Engineer: How does an antibody grip a mostly helical surface where acids and lysines, which need polar partners, lie among aromatic and aliphatic side chains that favor burial? That is the problem at this site on the archaeal heme-degrading monooxygenase HmoA.

The target is: MINVGLYYKVKPGHEKDFESTFGNVVKLLKSGDTGFIDGKLYREVDDPSEYMIYTEWKDLESFEKFIKMKEYHETVDYGKTILETTPRHKIFGSSA

The starting Fv, numbered sequentially along each chain, is: VH: DVQLQESGPGLVKPSQSLSLTCTVTGYSITDPNIGNWIRQFPGNKLEWMGYIYSSGYIDYNPSLKSRISITRDTSKNQFFLQLNSVTTEDTATYYCAIHTIGGRYWGQGTLVTVSA VL: DIVLTQSPTIMSVSPGEKVTLTCSASSSIRRDGVYWYQQKPGSSPKVWIYSGSNLASGVPARFSGSGSGTSYSLTISSMEAEDAASYFCLQIYSVPYTFGGGTKLELK

Structure prediction before any mutation:
């Protein structure tokens, strides 16, 4: 099991678009055999345009396979219409 | 199976308003999407006219901003174009298109002729 | 407004030849904001390449997109008869979105 933190800066006025997009992407990931387990959306306390999505995946291979899929590229292509900057991510394993 | 169909009058007189409807089937326009209007002039030049996001966020081509309006009716799964004060230079094939998290889809286009 | 220039307006190519279609931008844009459309007579434009290099669903692998800054291209590794069409580039990097003037690709 691995976790991926994804960090976003949303274009001003598109916060509702981003939140709705997150909801729909989670539905798509859960409906497929992707190795996706869950995702939770967080908004920066002091900056309403900054978000973090924390995802949980069966293993690193599942996440790496997903980011090579056409579905991922289509989602990224849509997301750039509502994002101020290119998103970034970090991948976490257990520390022990 | 996402499909878009433009509808409206094919002939409009100068100084009047052009009104078109885009009917979307196979995708709810309350789900994440961007509805666009694009026109193609005689000679094949394409012009982006404006868009409306599923959230209701709208922007227009500045060249048209004084006379264009894009709206929607989510209960009918439709979005609309109105272009006021048309001239013969507005004669074109008008397309609606949507961009969704699953892809990009265009209607078949409808020819609108502006003449006396 | 970002102007996209496509030259030549018409290009004639023999079957099996490599084709390179170009799109020049009046100012620097990000590659992920560049799209290519294919249009055949009597049909609406169809997205062919999105975000600079991703092939749309159903597009043959002989197509590719490349470029950066102000210079972008669509390449067909080996021309086939079905590839004869008009090709338009589009930028969605900044509003207003703008299309290139198109290149009509003909089979010789």

Analyst: All structures and outcomes here are computed predictions, with no experiment to confirm them. Binder residues are marked VH or VL, and unmarked ones belong to the target. Initially, VH covers His14, Asp17, Tyr78 and Thr81, VL meets Lys80, and both chains reach Asp77. Each candidate is compared with the template, the best design so far.

Engineer: What does VH S55R+T100M do?

Analyst: VH Ser55 hydrogen-bonds to Asp17, and VH Thr100 grazes Tyr78. The modelled interface deteriorates. The antibody sits differently, with VH Arg55 forming salt bridges to Asp38 and Glu56 and VH Met100 making no lasting contact. Arginine may be too long for the serine's place.

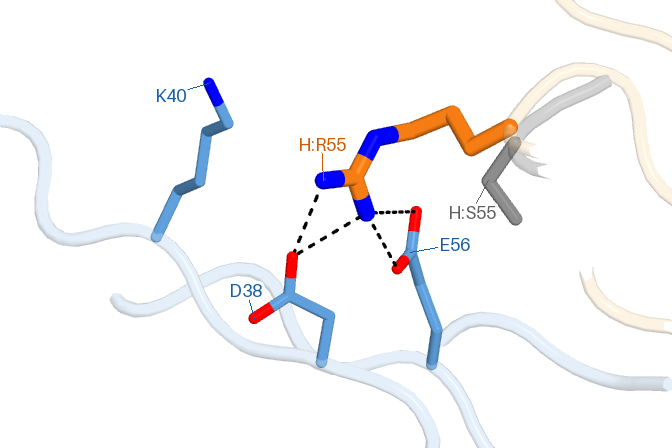
VH S55R near target Asp38, Lys40 and Glu56, with the old binder laid onto the new pose, the old side chain gray, the new one orange and target residues blue. The close-ups each come from a single predicted structure, whose polar contacts are dashed; the text counts only contacts that most of the models share.

Engineer: And VH N33S+Y53L+H99Y?

Analyst: VH Asn33 makes a backbone hydrogen bond to Tyr78. VH Tyr53 lies against His14, Asp17, Thr81 and Ile82 and bonds to the Thr81 backbone, while VH His99 bonds to Asp77 and touches Tyr78. This candidate comes out far behind in the prediction. No reliable pose emerges, perhaps because ring packing and hydrogen bonds are disturbed together.

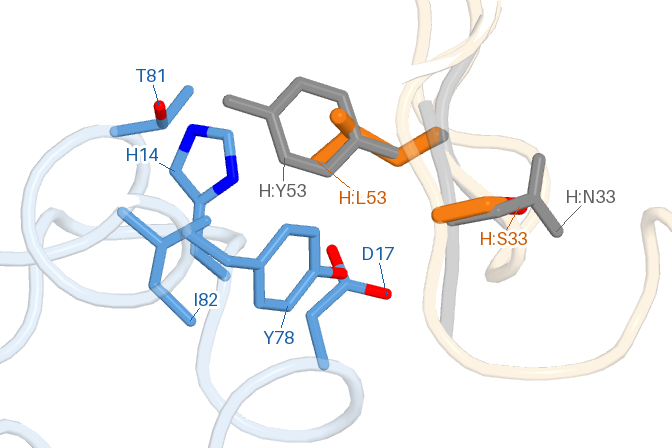
VH Y53L and N33S with target His14, Asp17, Tyr78, Thr81 and Ile82.

Engineer: How about VH S55R+G102H?

Analyst: VH Ser55 holds Asp17, and VH Gly102 brushes Glu74. By the model, the pair is much less likely to bind. Its placement is uncertain, but both candidates with VH Arg55 fall behind, which casts suspicion on that change without isolating it.

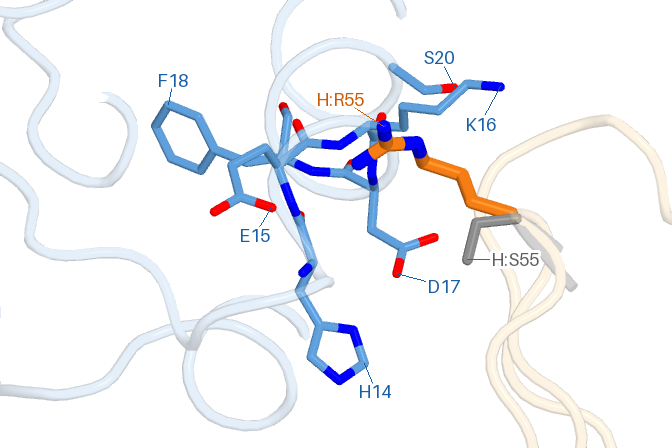
VH S55R laid onto the earlier pose, near target His14, Asp17 and Ser20.

Engineer: What happens with VH I34P+Y57D?

Analyst: VH Ile34 rests on Tyr78 and Thr81, and VH Tyr57 on His14. The changes are predicted to be very harmful. There is no dependable pose to inspect, though proline could distort the loop and aspartate could repel nearby Asp17.

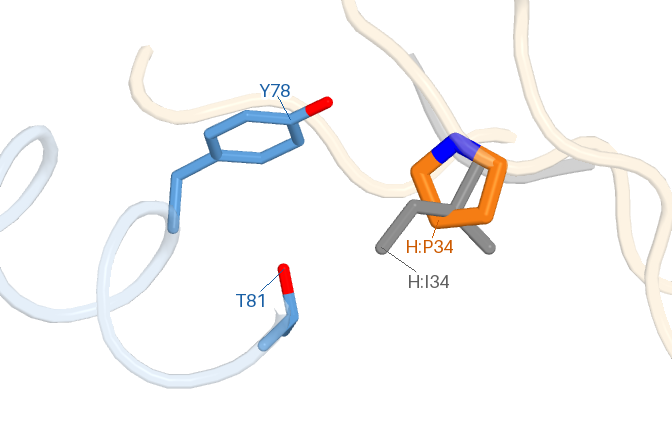
VH I34P laid onto the earlier pose, beside target Tyr78 and Thr81.

Engineer: And VH S55G with VL G33R+S51D?

Analyst: VH Ser55 bonds to Asp17, VL Gly33 skims Lys80, and VL Ser51 bonds to Asp77 and Lys80. The combination is expected to reduce affinity sharply. The model settles on no clear arrangement. Charge repulsion is plausible, since the changes would put arginine near Lys80 and aspartate near Asp77.

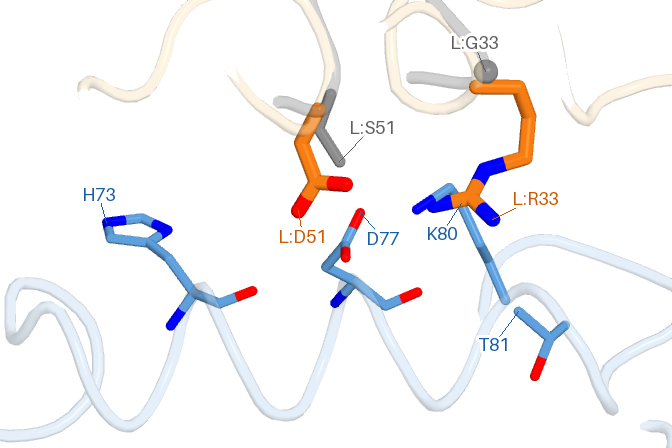
VL G33R+S51D laid onto the earlier pose, with target His73, Asp77, Lys80 and Thr81.

Engineer: What about VH Y53L+H99Y+T100P?

Analyst: VH Tyr53 covers the patch around His14, VH His99 bonds to Asp77, and VH Thr100 just reaches Tyr78. The modelled interface deteriorates badly, leaving no trustworthy pose. VH Y53L+H99Y now appears in two heavy losses, so that pair may be responsible, although the proline could contribute.

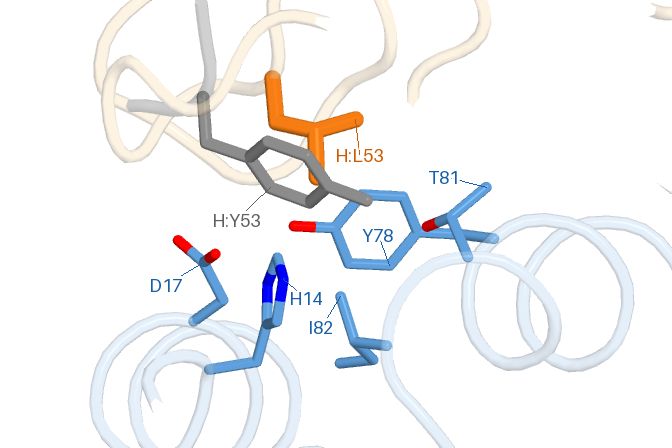
VH Y53L with target His14, Asp17, Tyr78, Thr81 and Ile82.

Engineer: How does VL G33L+S94G fare?

Analyst: VL Gly33 hardly meets Lys80, and VL Ser94 has no stable contact. This candidate comes out ahead in the prediction and becomes the template. VL Leu33 packs against Lys80, while VL Gly94 stays unengaged. VL Asp32 gains a salt bridge to Lys80, though VH Arg104 loses its bridge to Glu74. Leucine probably suits the hydrocarbon stem of lysine, but neither change appears alone.

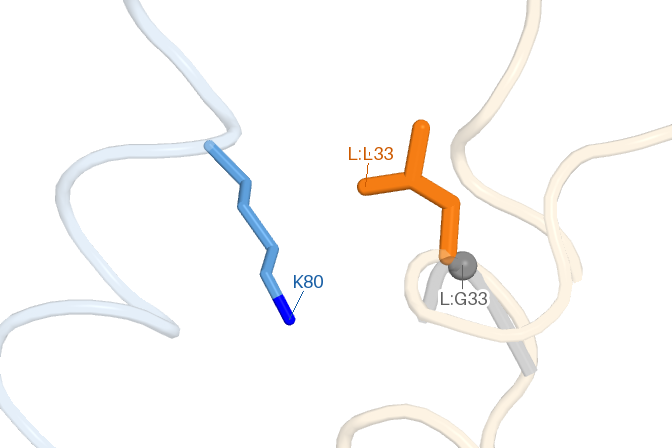
VL G33L beside target Lys80.

Engineer: And VH T100S with VL R31L?

Analyst: VH Thr100 grazes Tyr78, and VL Arg31 has no regular partner. The modelled interface improves, so both changes carry forward. VH Ser100 still grazes Tyr78, whereas VL Leu31 makes a backbone hydrogen bond to Lys80 and lies against Lys80, Leu83, Thr85 and Thr86. VH Arg104 regains Glu74, VL Tyr93 gains a backbone bond to Lys11, and VL Asp32 loses its salt bridge. The added packing is the likeliest explanation, though it is not isolated.

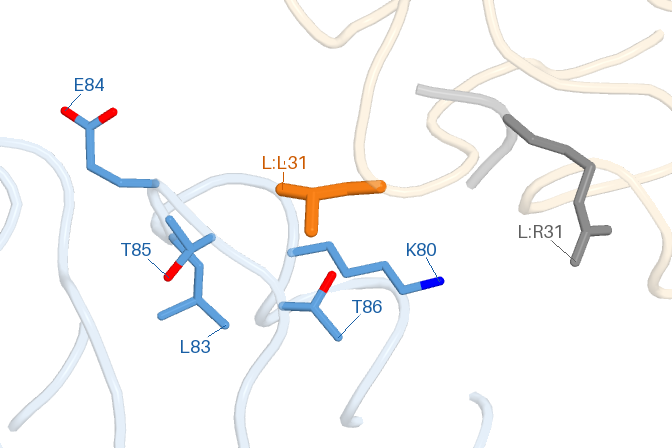
VL R31L with target Lys80, Leu83, Thr85 and Thr86, the old binder laid onto the new pose.

Engineer: What comes of VH Y53F+Y57V+R104S?

Analyst: VH Tyr53 bonds to Thr81 and rests on His14, Asp17 and Ile82. VH Tyr57 touches Gly13 and His14, and VH Arg104 pairs with Glu74 and Asp77. The set is predicted to be harmful. VH Phe53 keeps the packing without the hydrogen bonds, VH Val57 retains only His14, and VH Ser104 loses contact. The missing salt bridges may matter most.

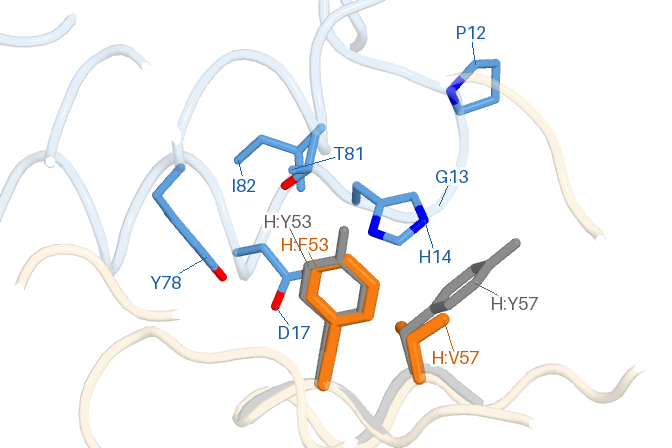
VH Y53F+Y57V with target Gly13, His14, Asp17, Thr81 and Ile82.

Engineer: How about VH Y53E+H99R with VL Y50T?

Analyst: VH Tyr53 lies over His14, Asp17 and Ile82, VH His99 meets Asp77 and Tyr78, and the framework residue VL Tyr50 leans on Glu74 and Asp77. The model makes this candidate far less likely to bind and cannot place it confidently. Removing the rings probably costs packing, and glutamate could repel Asp17.

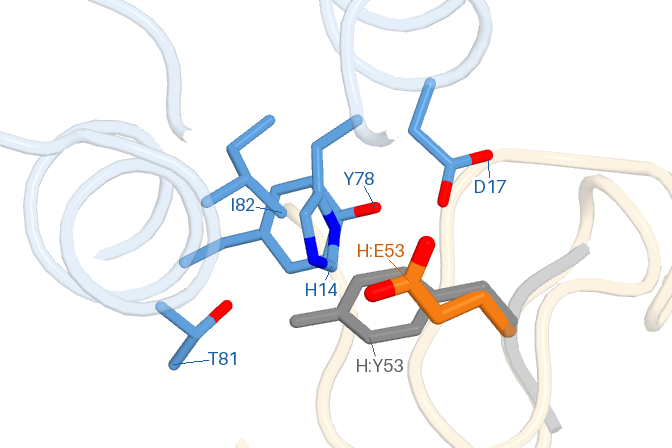
VH Y53E with target His14, Asp17, Tyr78, Thr81 and Ile82.

Engineer: And VH P32Q with VL L33D?

Analyst: VH Pro32 sits against Asn24 and Tyr78, and VL Leu33 against Lys80. These changes are expected to reduce affinity greatly. VH Gln32 touches Ser20 and Tyr78, while VL Asp33 scarcely reaches Lys80 despite its opposite charge. Some VH contacts with Asp17 also disappear. Nonpolar packing seems preferable at one or both positions.

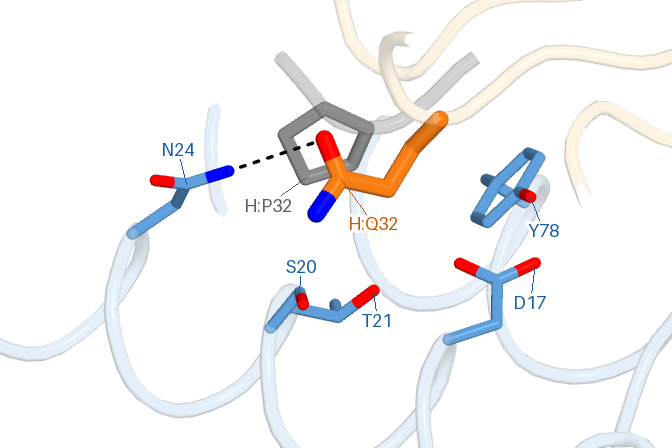
VH P32Q with target Asp17, Ser20, Thr21, Asn24 and Tyr78.

Engineer: What does VH Y53F+S54A+G102R do?

Analyst: VH Tyr53 bonds to Thr81 alongside its ring packing, VH Ser54 brushes Asp17 and Tyr78, and VH Gly102 brushes Glu74. The set is predicted to be helpful and joins the template. VH Phe53 keeps His14, Asp17 and Ile82, VH Ala54 grazes Asp17, and VH Arg102 only skims Lys70 and Glu74. VH Ile101 gains Asn24, while VH Asn33 loses its bond to Tyr78. These contacts do not clearly explain the gain. VH Y53F appears in both a gain and a loss, so the accompanying changes probably decide the outcome.

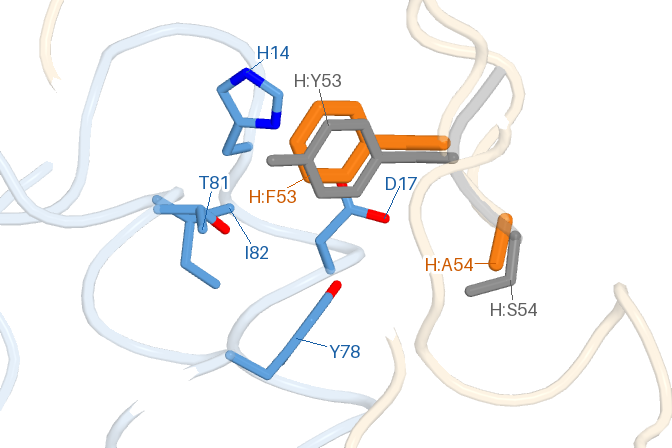
VH Y53F+S54A with target His14, Asp17, Tyr78, Thr81 and Ile82.

Engineer: How does VL R30Y+Y93S fare?

Analyst: VL Arg30 has no persistent contact, and VL Tyr93 now only grazes Lys11. The pair is predicted to be harmless but no real advance, so the template stays. VL Tyr30 bonds to the backbone of Leu83, Glu84 and Thr85 and packs against the first two, while VL Ser93 still grazes Lys11. The new bonds may merely repay the cost of displacing water, or the changes may offset each other.

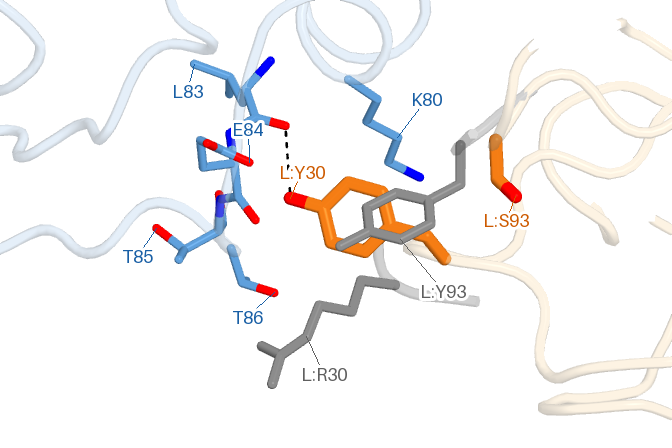
VL R30Y+Y93S with target Lys80, Leu83, Glu84, Thr85 and Thr86.

Engineer: And VH F53P with VL L33K?

Analyst: VH Phe53 covers His14, Asp17 and Ile82, and VL Leu33 rests on Lys80. This candidate falls far behind in the prediction, with no convincing pose. Proline probably cannot replace the aromatic surface, and the new lysine could repel Lys80.

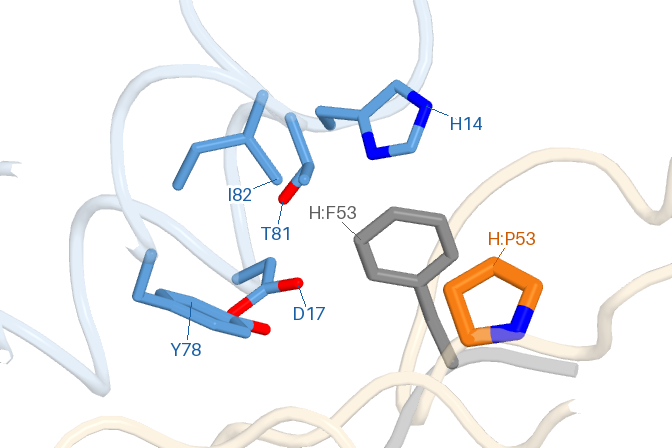
VH F53P with target His14, Asp17, Tyr78, Thr81 and Ile82.

Engineer: What about VH F53Q+H99L with VL Y35F?

Analyst: VH Phe53 covers that same patch, while VH His99 and VL Tyr35 both hydrogen-bond to Asp77. The modelled interface deteriorates severely. The antibody shifts, none of the new residues holds a contact, and VH Arg104 and VL Ser51 also lose their bonds to Asp77. Leucine and phenylalanine side chains cannot hydrogen-bond to a carboxylate, which may unravel this polar cluster.

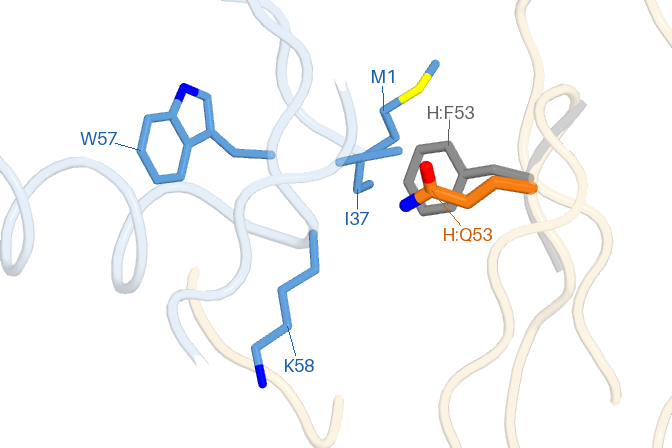
VH F53Q with target Met1, Ile37, Trp57 and Lys58, the old binder laid onto the new pose.

Engineer: Which design is best overall?

Analyst: The template carrying VH Y53F+S54A+T100S+G102R and VL R31L+G33L+S94G comes out far ahead of the start in the prediction, with a confidently modelled interface.

Its sequence is: VH: DVQLQESGPGLVKPSQSLSLTCTVTGYSITDPNIGNWIRQFPGNKLEWMGYIFASGYIDYNPSLKSRISITRDTSKNQFFLQLNSVTTEDTATYYCAIHSIRGRYWGQGTLVTVSA VL: DIVLTQSPTIMSVSPGEKVTLTCSASSSIRLDLVYWYQQKPGSSPKVWIYSGSNLASGVPARFSGSGSGTSYSLTISSMEAEDAASYFCLQIYGVPYTFGGGTKLELK

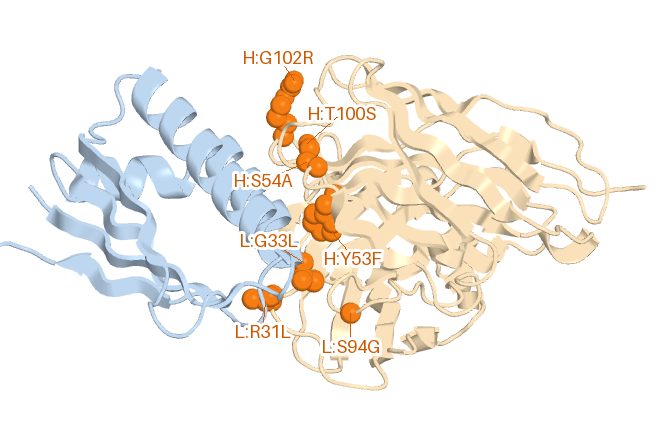
The final complex, with the target pale blue, the binder pale orange and side chains that differ from the start as orange spheres.

Engineer: What does this target want from a binder?

Analyst: The predictions favor polar partners around Asp77: hydrogen bonds from VH His99, VL Tyr35 and VL Ser51, and a positive charge from VH Arg104, which also reaches Glu74. Asp17 appears to suit a small donor such as VH Ser55.

Around these, they favor nonpolar packing. That means an aromatic ring at VH 53, with the hydroxyl apparently optional, and VH Tyr57 against His14. VH Pro32, VH Ile34 and VH Ile101 surround Tyr78, and leucines at VL 31 and 33 flank Lys80.

They disfavor candidates that remove the aromatic ring at VH 53, put arginine at VH 55, place either charge at VL 33, or strip Asp77 of its partners. Because the changes always come in groups, each single-position preference remains an inference.